Side-chain changes in a minibinder against a PqqD family peptide chaperone

The binder covered a face of the target built mainly from β-strands, where aromatic and aliphatic side chains lay among threonines and glutamates. The target was the HPr-rel-A system PqqD family peptide chaperone from Chromatiales, possibly a single domain of it.

Target sequence: MNSGTHRWSVLPDTVLHWYCADDETLVYYEQAGTTHLLTATSAEALRFLEYNEANIGELVAVVSQTLTLDVDGDDEFFFLMEALVEQLQKLGLIEACAH

Starting sequence of the 81-residue binder: DSLERIFRAYLFIAANKFDGEDISKFKLEIFDDADNITFKISEFSGADTLEEAFDIIVEEIMKYRKEKNKEGYSFRLRKID

Predicted complex (target, then binder):
């Protein structure tokens, strides 16, 4: 199963409360009772997935544009995004969508 | 400092679900996708309120983040069974 080809989104019954300061973002997942300190990259990915469905490539494009990052030809950022998505899934925040 | 203030406000919101119970009855779980770190709030001597316990916890989380160079940490308060 290749995480780069799967499309991801926030689980349907998730209520997130967002707080931001500087480069740091804190999100409270009301249903799970968990609090997450997210980097700017993780936070922007999760914000996009809150209202959209996306694969890794789409997340790389959206997040890098939003954060004004130069990721042209940067496989390292793609791997970073894959790791972030896997982490968000293990935290119960996102799930793979049926194709 | 700004993150600390946001974190406190957030934890007050989360803690309201415990209806003002004694903080000695709770433990804090700190975790990421690979590890689970658990300690009781009462083990932070000097904390008389949930807010004071959170001050100590926030400082430890920020130290852990800096030292481990990991992205993101998660935590939750759980009643001690």
């Amino acid at each position: 199963m290749n995480s780069g080809t799967h499309r991801w989104s926030v689980l349907p019954d998730t209520v997130l409360h967002w707080y931001c300061a500087d480069d740091e973002t804190l999100v409270y997942y009301e249903q799970a009772g968990t609090t997450h300190l997210l980097t700017a990259t993780s936070a922007e990915a999760l914000r996009f997935l809150e209202y959209n469905e996306a694969n890794i490539g789409e997340l790389v494009a959206v997040v890098s544009q939003t954060l004004t990052l130069d990721v042209d030809g940067d496989d390292e950022f793609f791997f970073l995004m894959e790791a972030l998505v896997e982490q968000l899934q293990k935290l119960g925040l996102i799930e793979a969508c049926a194709h | 400092d700004s993150l600390e203030r946001i974190f406190r406000a957030y934890l007050f919101i989360a803690a309201n679900k415990f209806d003002g119970e004694d903080i000695s009855k709770f433990k804090l779980e700190i975790f990421d996708d690979a590890d689970n770190i658990t300690f009781k709030i009462s083990e932070f001597s000097g904390a008389d309120t949930l807010e004071e316990a959170f001050d100590i916890i926030v400082e430890e989380i920020m130290k852990y983040r800096k030292e481990k160079n990991k992205e993101g940490y998660s935590f939750r308060l759980r009643k001690i069974d």

All structures and binding effects described here were computed, and none was measured.

In the starting model, the binder's first helix lay across target Y19, L26 and Y28. Its third strand paired with the target strand running from T35 to L37, and R65 in its second helix formed a salt bridge with target E24. Each variant was made from the template, meaning the best design so far, and compared with it. Changes always refer to binder residues, and the starting design was the first template.

Against the template, I6→N likely lost on binding. I6, in the first helix, had packed against target Y19, C20, A21 and L26. Asparagine offers a polar amide in place of that branched hydrocarbon, but the variant could not be placed reliably on the target, so its contacts were unknown. I6 stayed.

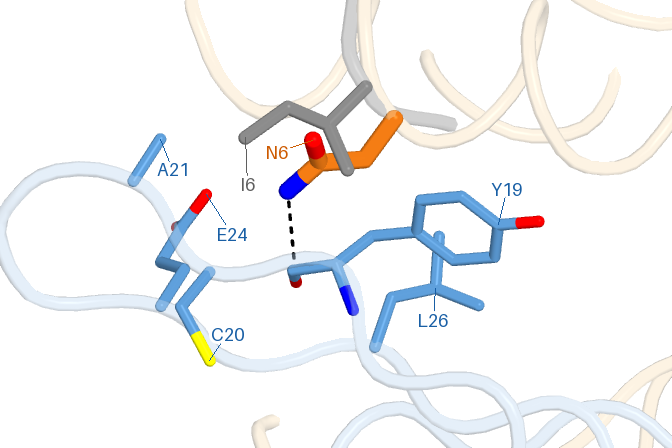
I6→N near target Y19, C20, A21 and L26, with the old side chain in gray, the new one in orange and target residues in blue. Throughout, dashed lines are the polar contacts of just the one model drawn; the text counts only contacts that most of the models share.

Given A14→E, the variant was expected to surpass the template in binding by a wide margin. Alanine, farther along the first helix, had only packed against target Y28. Glutamate kept that contact, hydrogen-bonded to Y28 and reached target G33. Its length and its ability to accept a hydrogen bond from a tyrosine probably explained the gain, which came even though binder L3 left target E24 and binder F31 left target L91. This variant became the template.

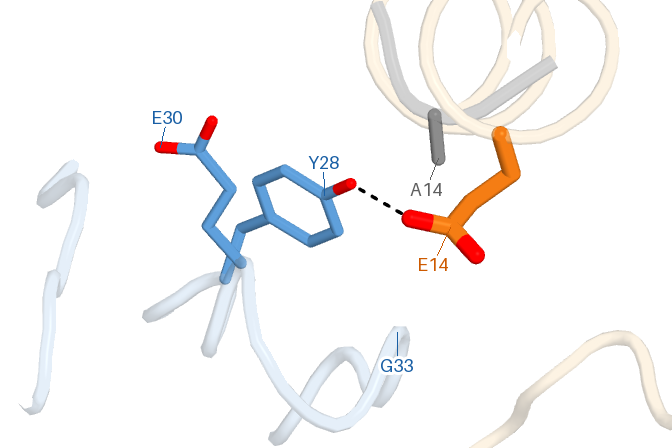
A14→E beside target Y28, E30 and G33.

Binding was evaluated for I6→N on the new template, and the change was predicted to hurt. Isoleucine had touched target Y19 and L26, whereas asparagine touched only Y19. Binder L3 picked up Y19, but binder I13 lost target Y28. Thinner nonpolar packing along the helix may have been the cost in this background. The change was dropped.

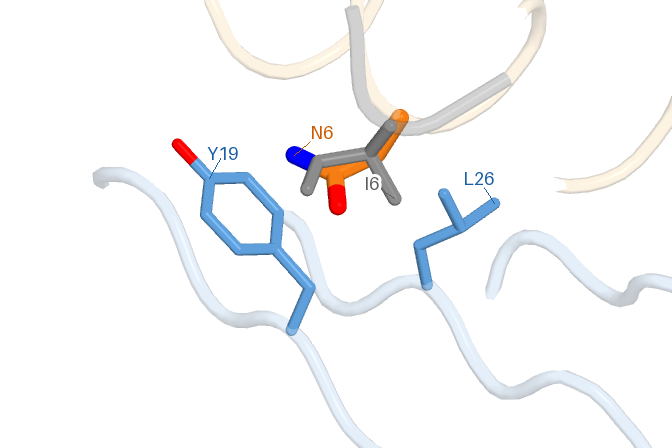
I6→N with target Y19 and L26.

Carrying Y10→F, I13→L and Y73→Q, the binder was greatly impaired in predicted binding. In the first helix, F10 kept the tyrosine's packing on target L26, Y28 and T35 and added H17, while L13 still met Y28. In the third strand, Q73 kept both the backbone hydrogen bond and the packing with target L37. These largely preserved contacts did not explain the loss, and no single change could be blamed. The template stood.

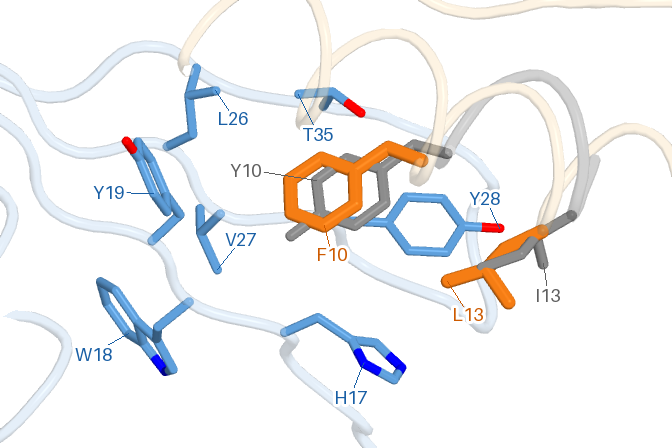
Y10→F and I13→L among target H17, L26, Y28 and T35.

Against the template, E14→H likely lost heavily on binding. Histidine still packed on target Y28, but lacked glutamate's hydrogen bond to it and the contact with G33. Binder Y10, I13 and K17 also lost contacts, while the start of the helix gained some around target C20, D22 and E24. The rigid ring apparently could not hold the helix as the flexible carboxylate side chain had. E14 was retained.

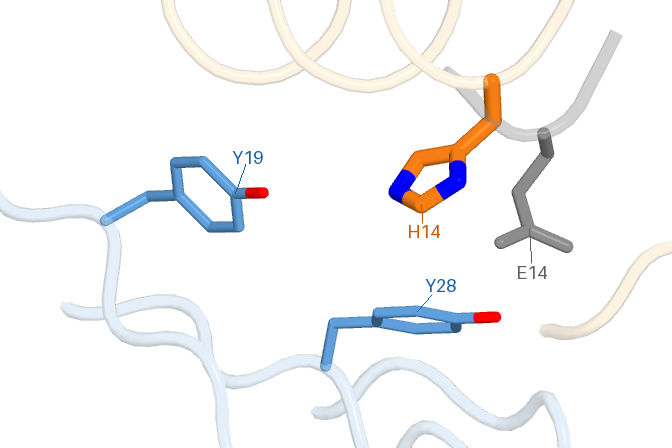
E14→H with target Y19 and Y28, the old binder laid onto the new pose.

Given K17→N, the variant was expected to fall far short of the template in binding. This first-helix lysine had donated a hydrogen bond to the backbone of target E30. Asparagine is much shorter and uncharged, so it plausibly could not span the gap, although no trustworthy complex emerged to show this. K17 stayed.

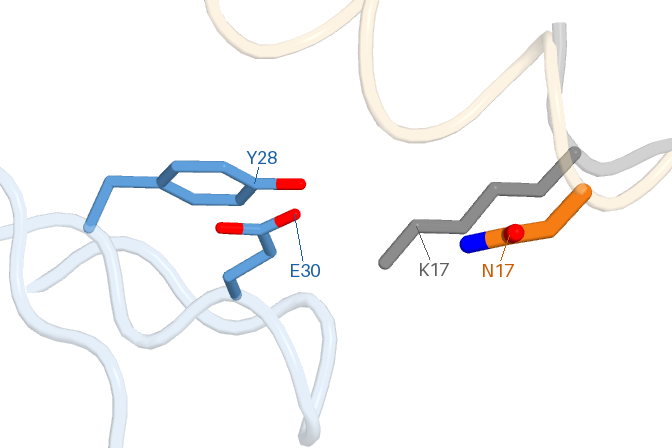
K17→N near target Y28 and E30, the variant laid onto the earlier design's pose.

Binding was evaluated for F75→L, which sharply reduced the predicted affinity. F75, in the third strand, had paired with target T35 through the backbone and packed against it. The variant's placement was uncertain. Leucine offers the same backbone groups, so the broad aromatic ring probably mattered, either against the target or in supporting the binder's own strand. The change was discarded.

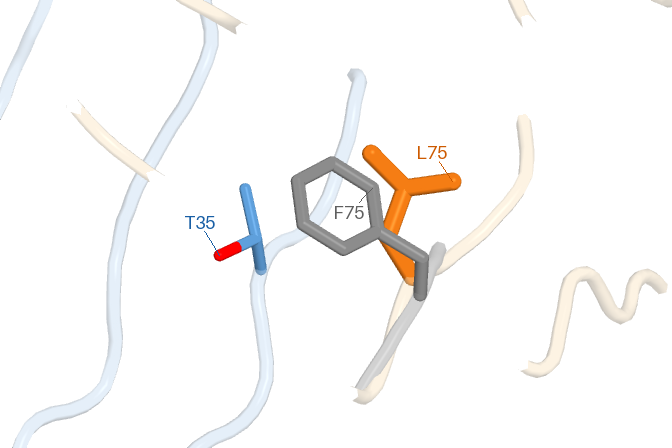
F75→L next to target T35.

Carrying Y10→F, R65→H and R76→N, the binder was much weaker than the template in modelled binding. Y10 had packed on target L26, Y28 and T35, R65 had paired with E24, and third-strand R76 had rested on T34. A short, mostly neutral histidine is a poor substitute in a salt bridge, but with no dependable arrangement of the complex, the changes could not be told apart. None was kept.

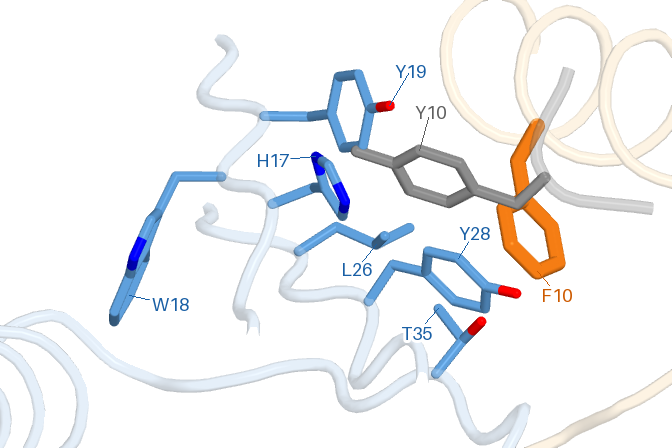
Y10→F near target H17, L26, Y28 and T35.

Against the template, F7→M likely won on binding. The first-helix phenylalanine had packed on target L26 and L37, and methionine touched only L26. The contacts alone therefore did not account for the gain. A slimmer, flexible nonpolar chain may have fitted more easily beside these leucines. M7 was carried forward into the template.

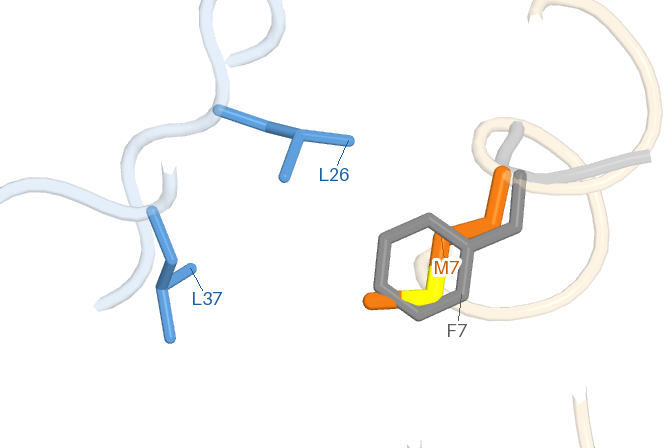
F7→M beside target L26 and L37.

Given E14→L, K17→R and R65→P, the variant was expected to bind far less well than the template. No reliable complex was obtained. Leucine could not reproduce the hydrogen bond from E14 to target Y28, and arginine altered the group that had met the backbone of target E30. Proline removed the charge facing target E24 and could have distorted the second helix. Any of these might have contributed, and all were dropped.

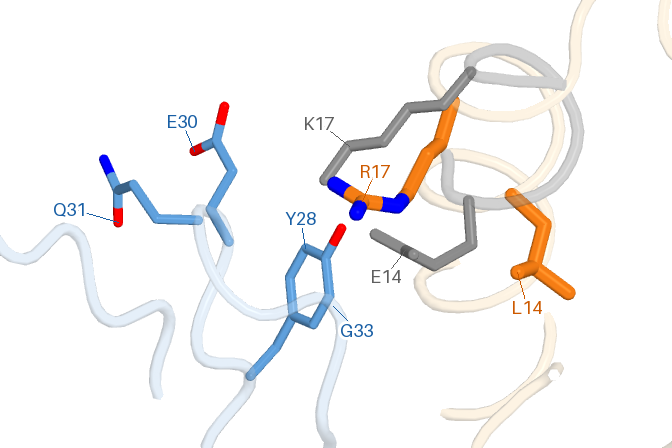
K17→R and E14→L near target Y28, E30 and G33, the variant laid onto the earlier design's pose.

Binding was evaluated for I6→L, D33→N and E71→I, which together were predicted to hurt it badly. I6 had packed on target Y19 and L26. Of the two loop residues, D33 had packed against and hydrogen-bonded to target Q87, while E71 only grazed L38 and T39. The new side chains altered shape or removed negative charge, but the binder's position was too uncertain to assign a cause. The template was unchanged.

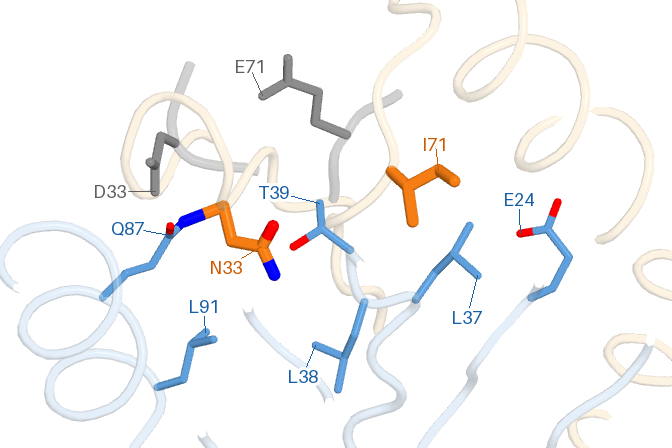
E71→I and D33→N near target L38, T39 and Q87.

Carrying I6→N, now alongside M7, the binder was essentially unchanged from the template in predicted binding. Asparagine again kept target Y19 and gave up L26, while binder S2 gained a contact with Y19. The L26 contact was thus lost both here and in an earlier, poorer variant, which suggested that the value of isoleucine depended on its neighbors. I6 remained.

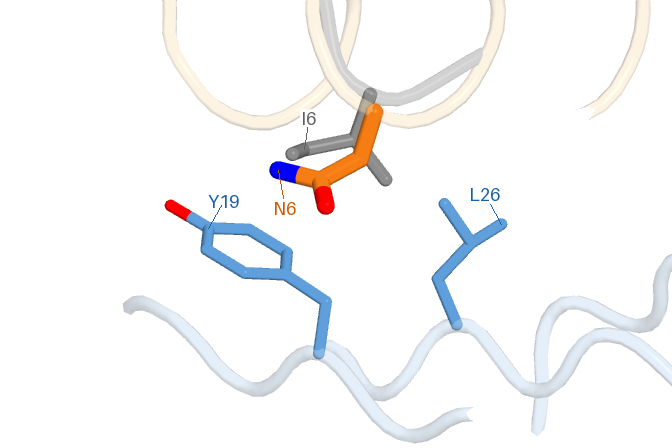
I6→N beside target Y19 and L26.

Against the template, the combination of M7→L, Y10→T and E14→R likely lost by a large margin on binding. L7 still packed on target L26. Y10 had hydrogen-bonded to the backbone of target H17 and covered H17, L26 and Y28, whereas the small threonine touched only Y19. R14 stayed against Y28 but hydrogen-bonded to target T35 instead. Binder L3, I13 and K17 also lost contacts. The helix seemed less well seated, though no change was isolated, and the set was rejected.

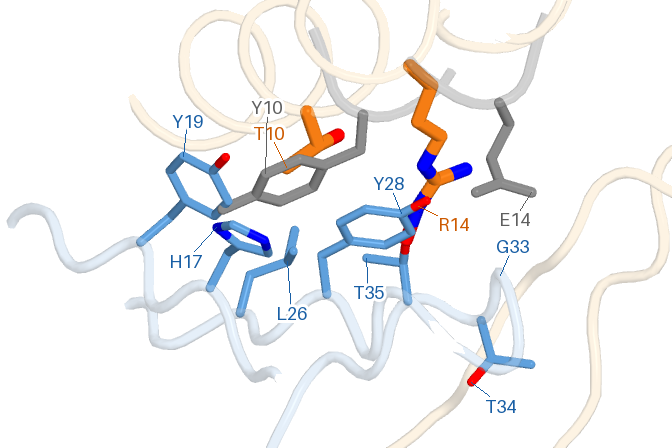
Y10→T and E14→R among target H17, Y19, L26, Y28 and T35.

Given F75→D, the variant was expected to fall well below the template in binding. Aspartate made no lasting target contact, losing both the backbone pairing and the packing with T35, and the binder adopted a different pose. A small charged residue with little preference for strands is an unlikely replacement for a phenyl ring. Together with the leucine result, this pointed to a need for the ring, and F75 was kept.

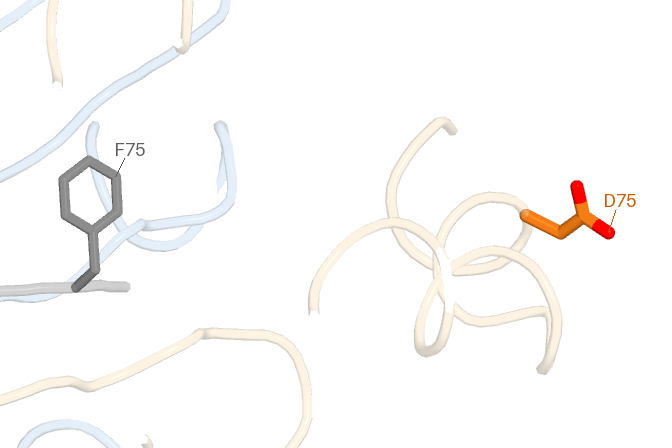
F75→D, the old binder laid onto the new pose, with no target residue close enough to be drawn.

Binding was evaluated for A9→K, R65→K and G72→Q, which together were predicted to help. First-helix position 9 had no persistent target contact before or after, and K65 preserved the salt bridge with target E24. G72, in the loop before the third strand, had only brushed target L37 and T39. Glutamine packed on L38 and hydrogen-bonded to the T39 backbone and to T39, S42 and Q87, as suits an amide that both donates and accepts. Binder M7 and F75 also gained target L37, while R76 left T34. Q72 was a plausible source of the gain, but it was not tested alone. All three changes entered the template.

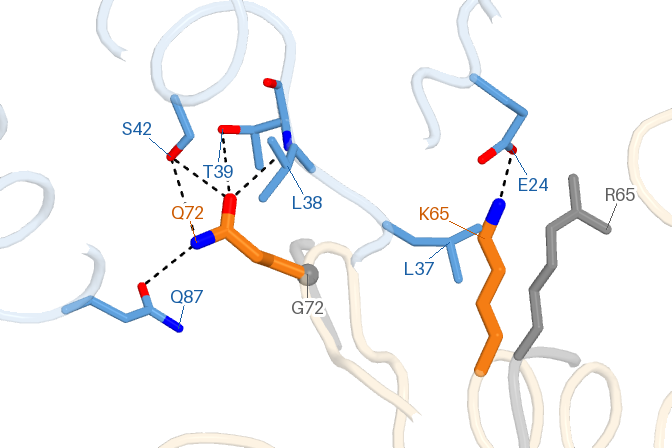
G72→Q and R65→K with target E24, L38, T39, S42 and Q87.

Carrying Y73→E, the binder was severely impaired in expected binding. Tyrosine had packed on target L37 and paired with its backbone, and glutamate did neither. The binder shifted, its D33 and N36 finding new contacts while its K17, F31 and Q72 lost their respective contacts with target E30, T34 and L38. A charge beside the nonpolar L37 probably unsettled the strand pairing. Y73 stayed.

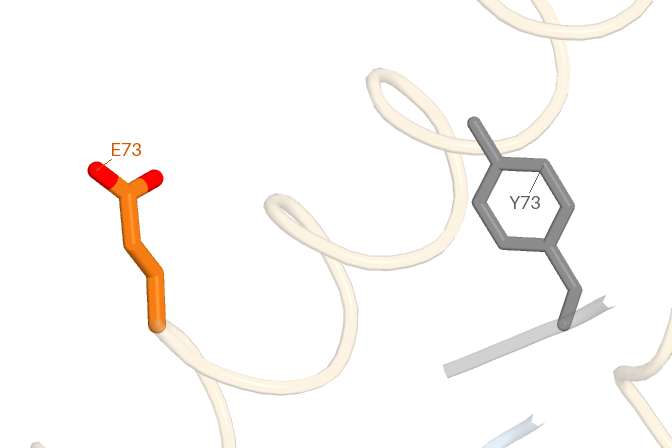
Y73→E, the old binder laid onto the new pose, with no target residue near enough to be drawn.

Against the template, the set D1→N, Q72→R and Y73→F likely tied on binding. At the N-terminus, N1 lost the hydrogen bond that the D1 backbone had made to target Y19. R72 only skimmed target L37, T39 and Q87, giving up the glutamine's hydrogen bonds, while F73 kept the pairing and packing with L37. Binder Y10 gained target T35 and binder K65 gained L37, though other packing was lost. The tie suggested that the Q72 network was either dispensable or compensated for here. The template was retained.

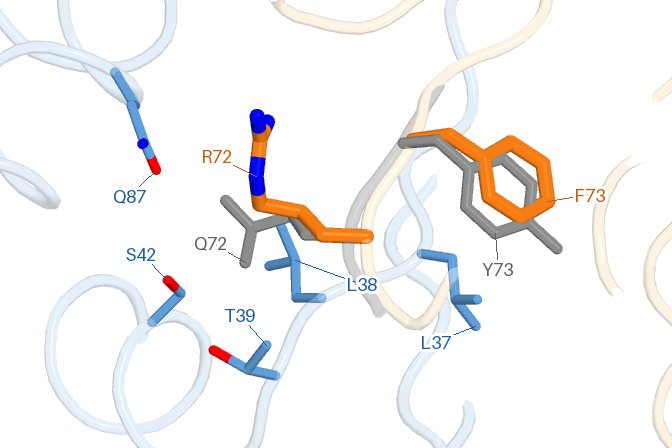
Q72→R and Y73→F beside target L37, T39, S42 and Q87.

The best design overall carried F7→M, A9→K, A14→E, R65→K and G72→Q. It was predicted to bind far better than the starting design, with a confidently modelled interface.

Final sequence: DSLERIMRKYLFIEANKFDGEDISKFKLEIFDDADNITFKISEFSGADTLEEAFDIIVEEIMKYKKEKNKEQYSFRLRKID

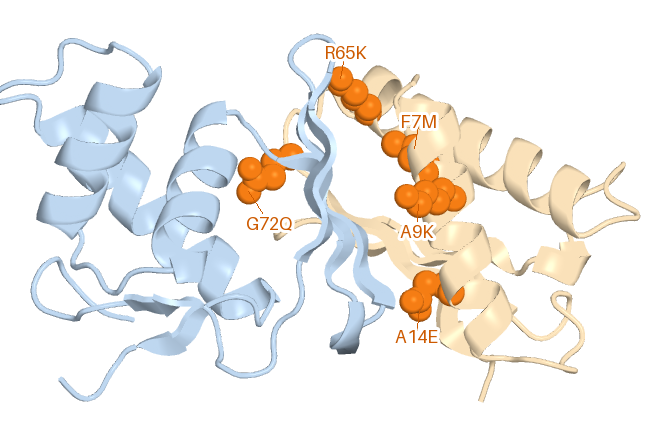
The whole final complex, with the target in pale blue, the binder in pale orange and side chains that differ from the start as orange spheres.

On this target, the predictions favored a helix anchored near target Y28 and E30. Glutamate at binder position 14 gave the largest gain, hydrogen-bonding to Y28, and lysine at 17 reached the E30 backbone. Histidine at 14 and asparagine at 17 were strongly disfavored. Over target Y19, L26 and Y28, the favored binder side chains were methionine at 7, isoleucine at 6, whose advantage depended on background, and tyrosine at 10, which was only ever replaced alongside other changes.

The predictions also favored a strand paired with target T35 and L37, with aromatic residues at binder positions 73 and 75. Phenylalanine appeared tolerable at 73, whereas glutamate there, and aspartate or leucine at 75, were substitutions to avoid. At the edges, the favored designs kept lysine or arginine at binder position 65 opposite target E24, and glutamine at 72 suited the polar patch of target T39, S42 and Q87, although its individual contribution remained uncertain.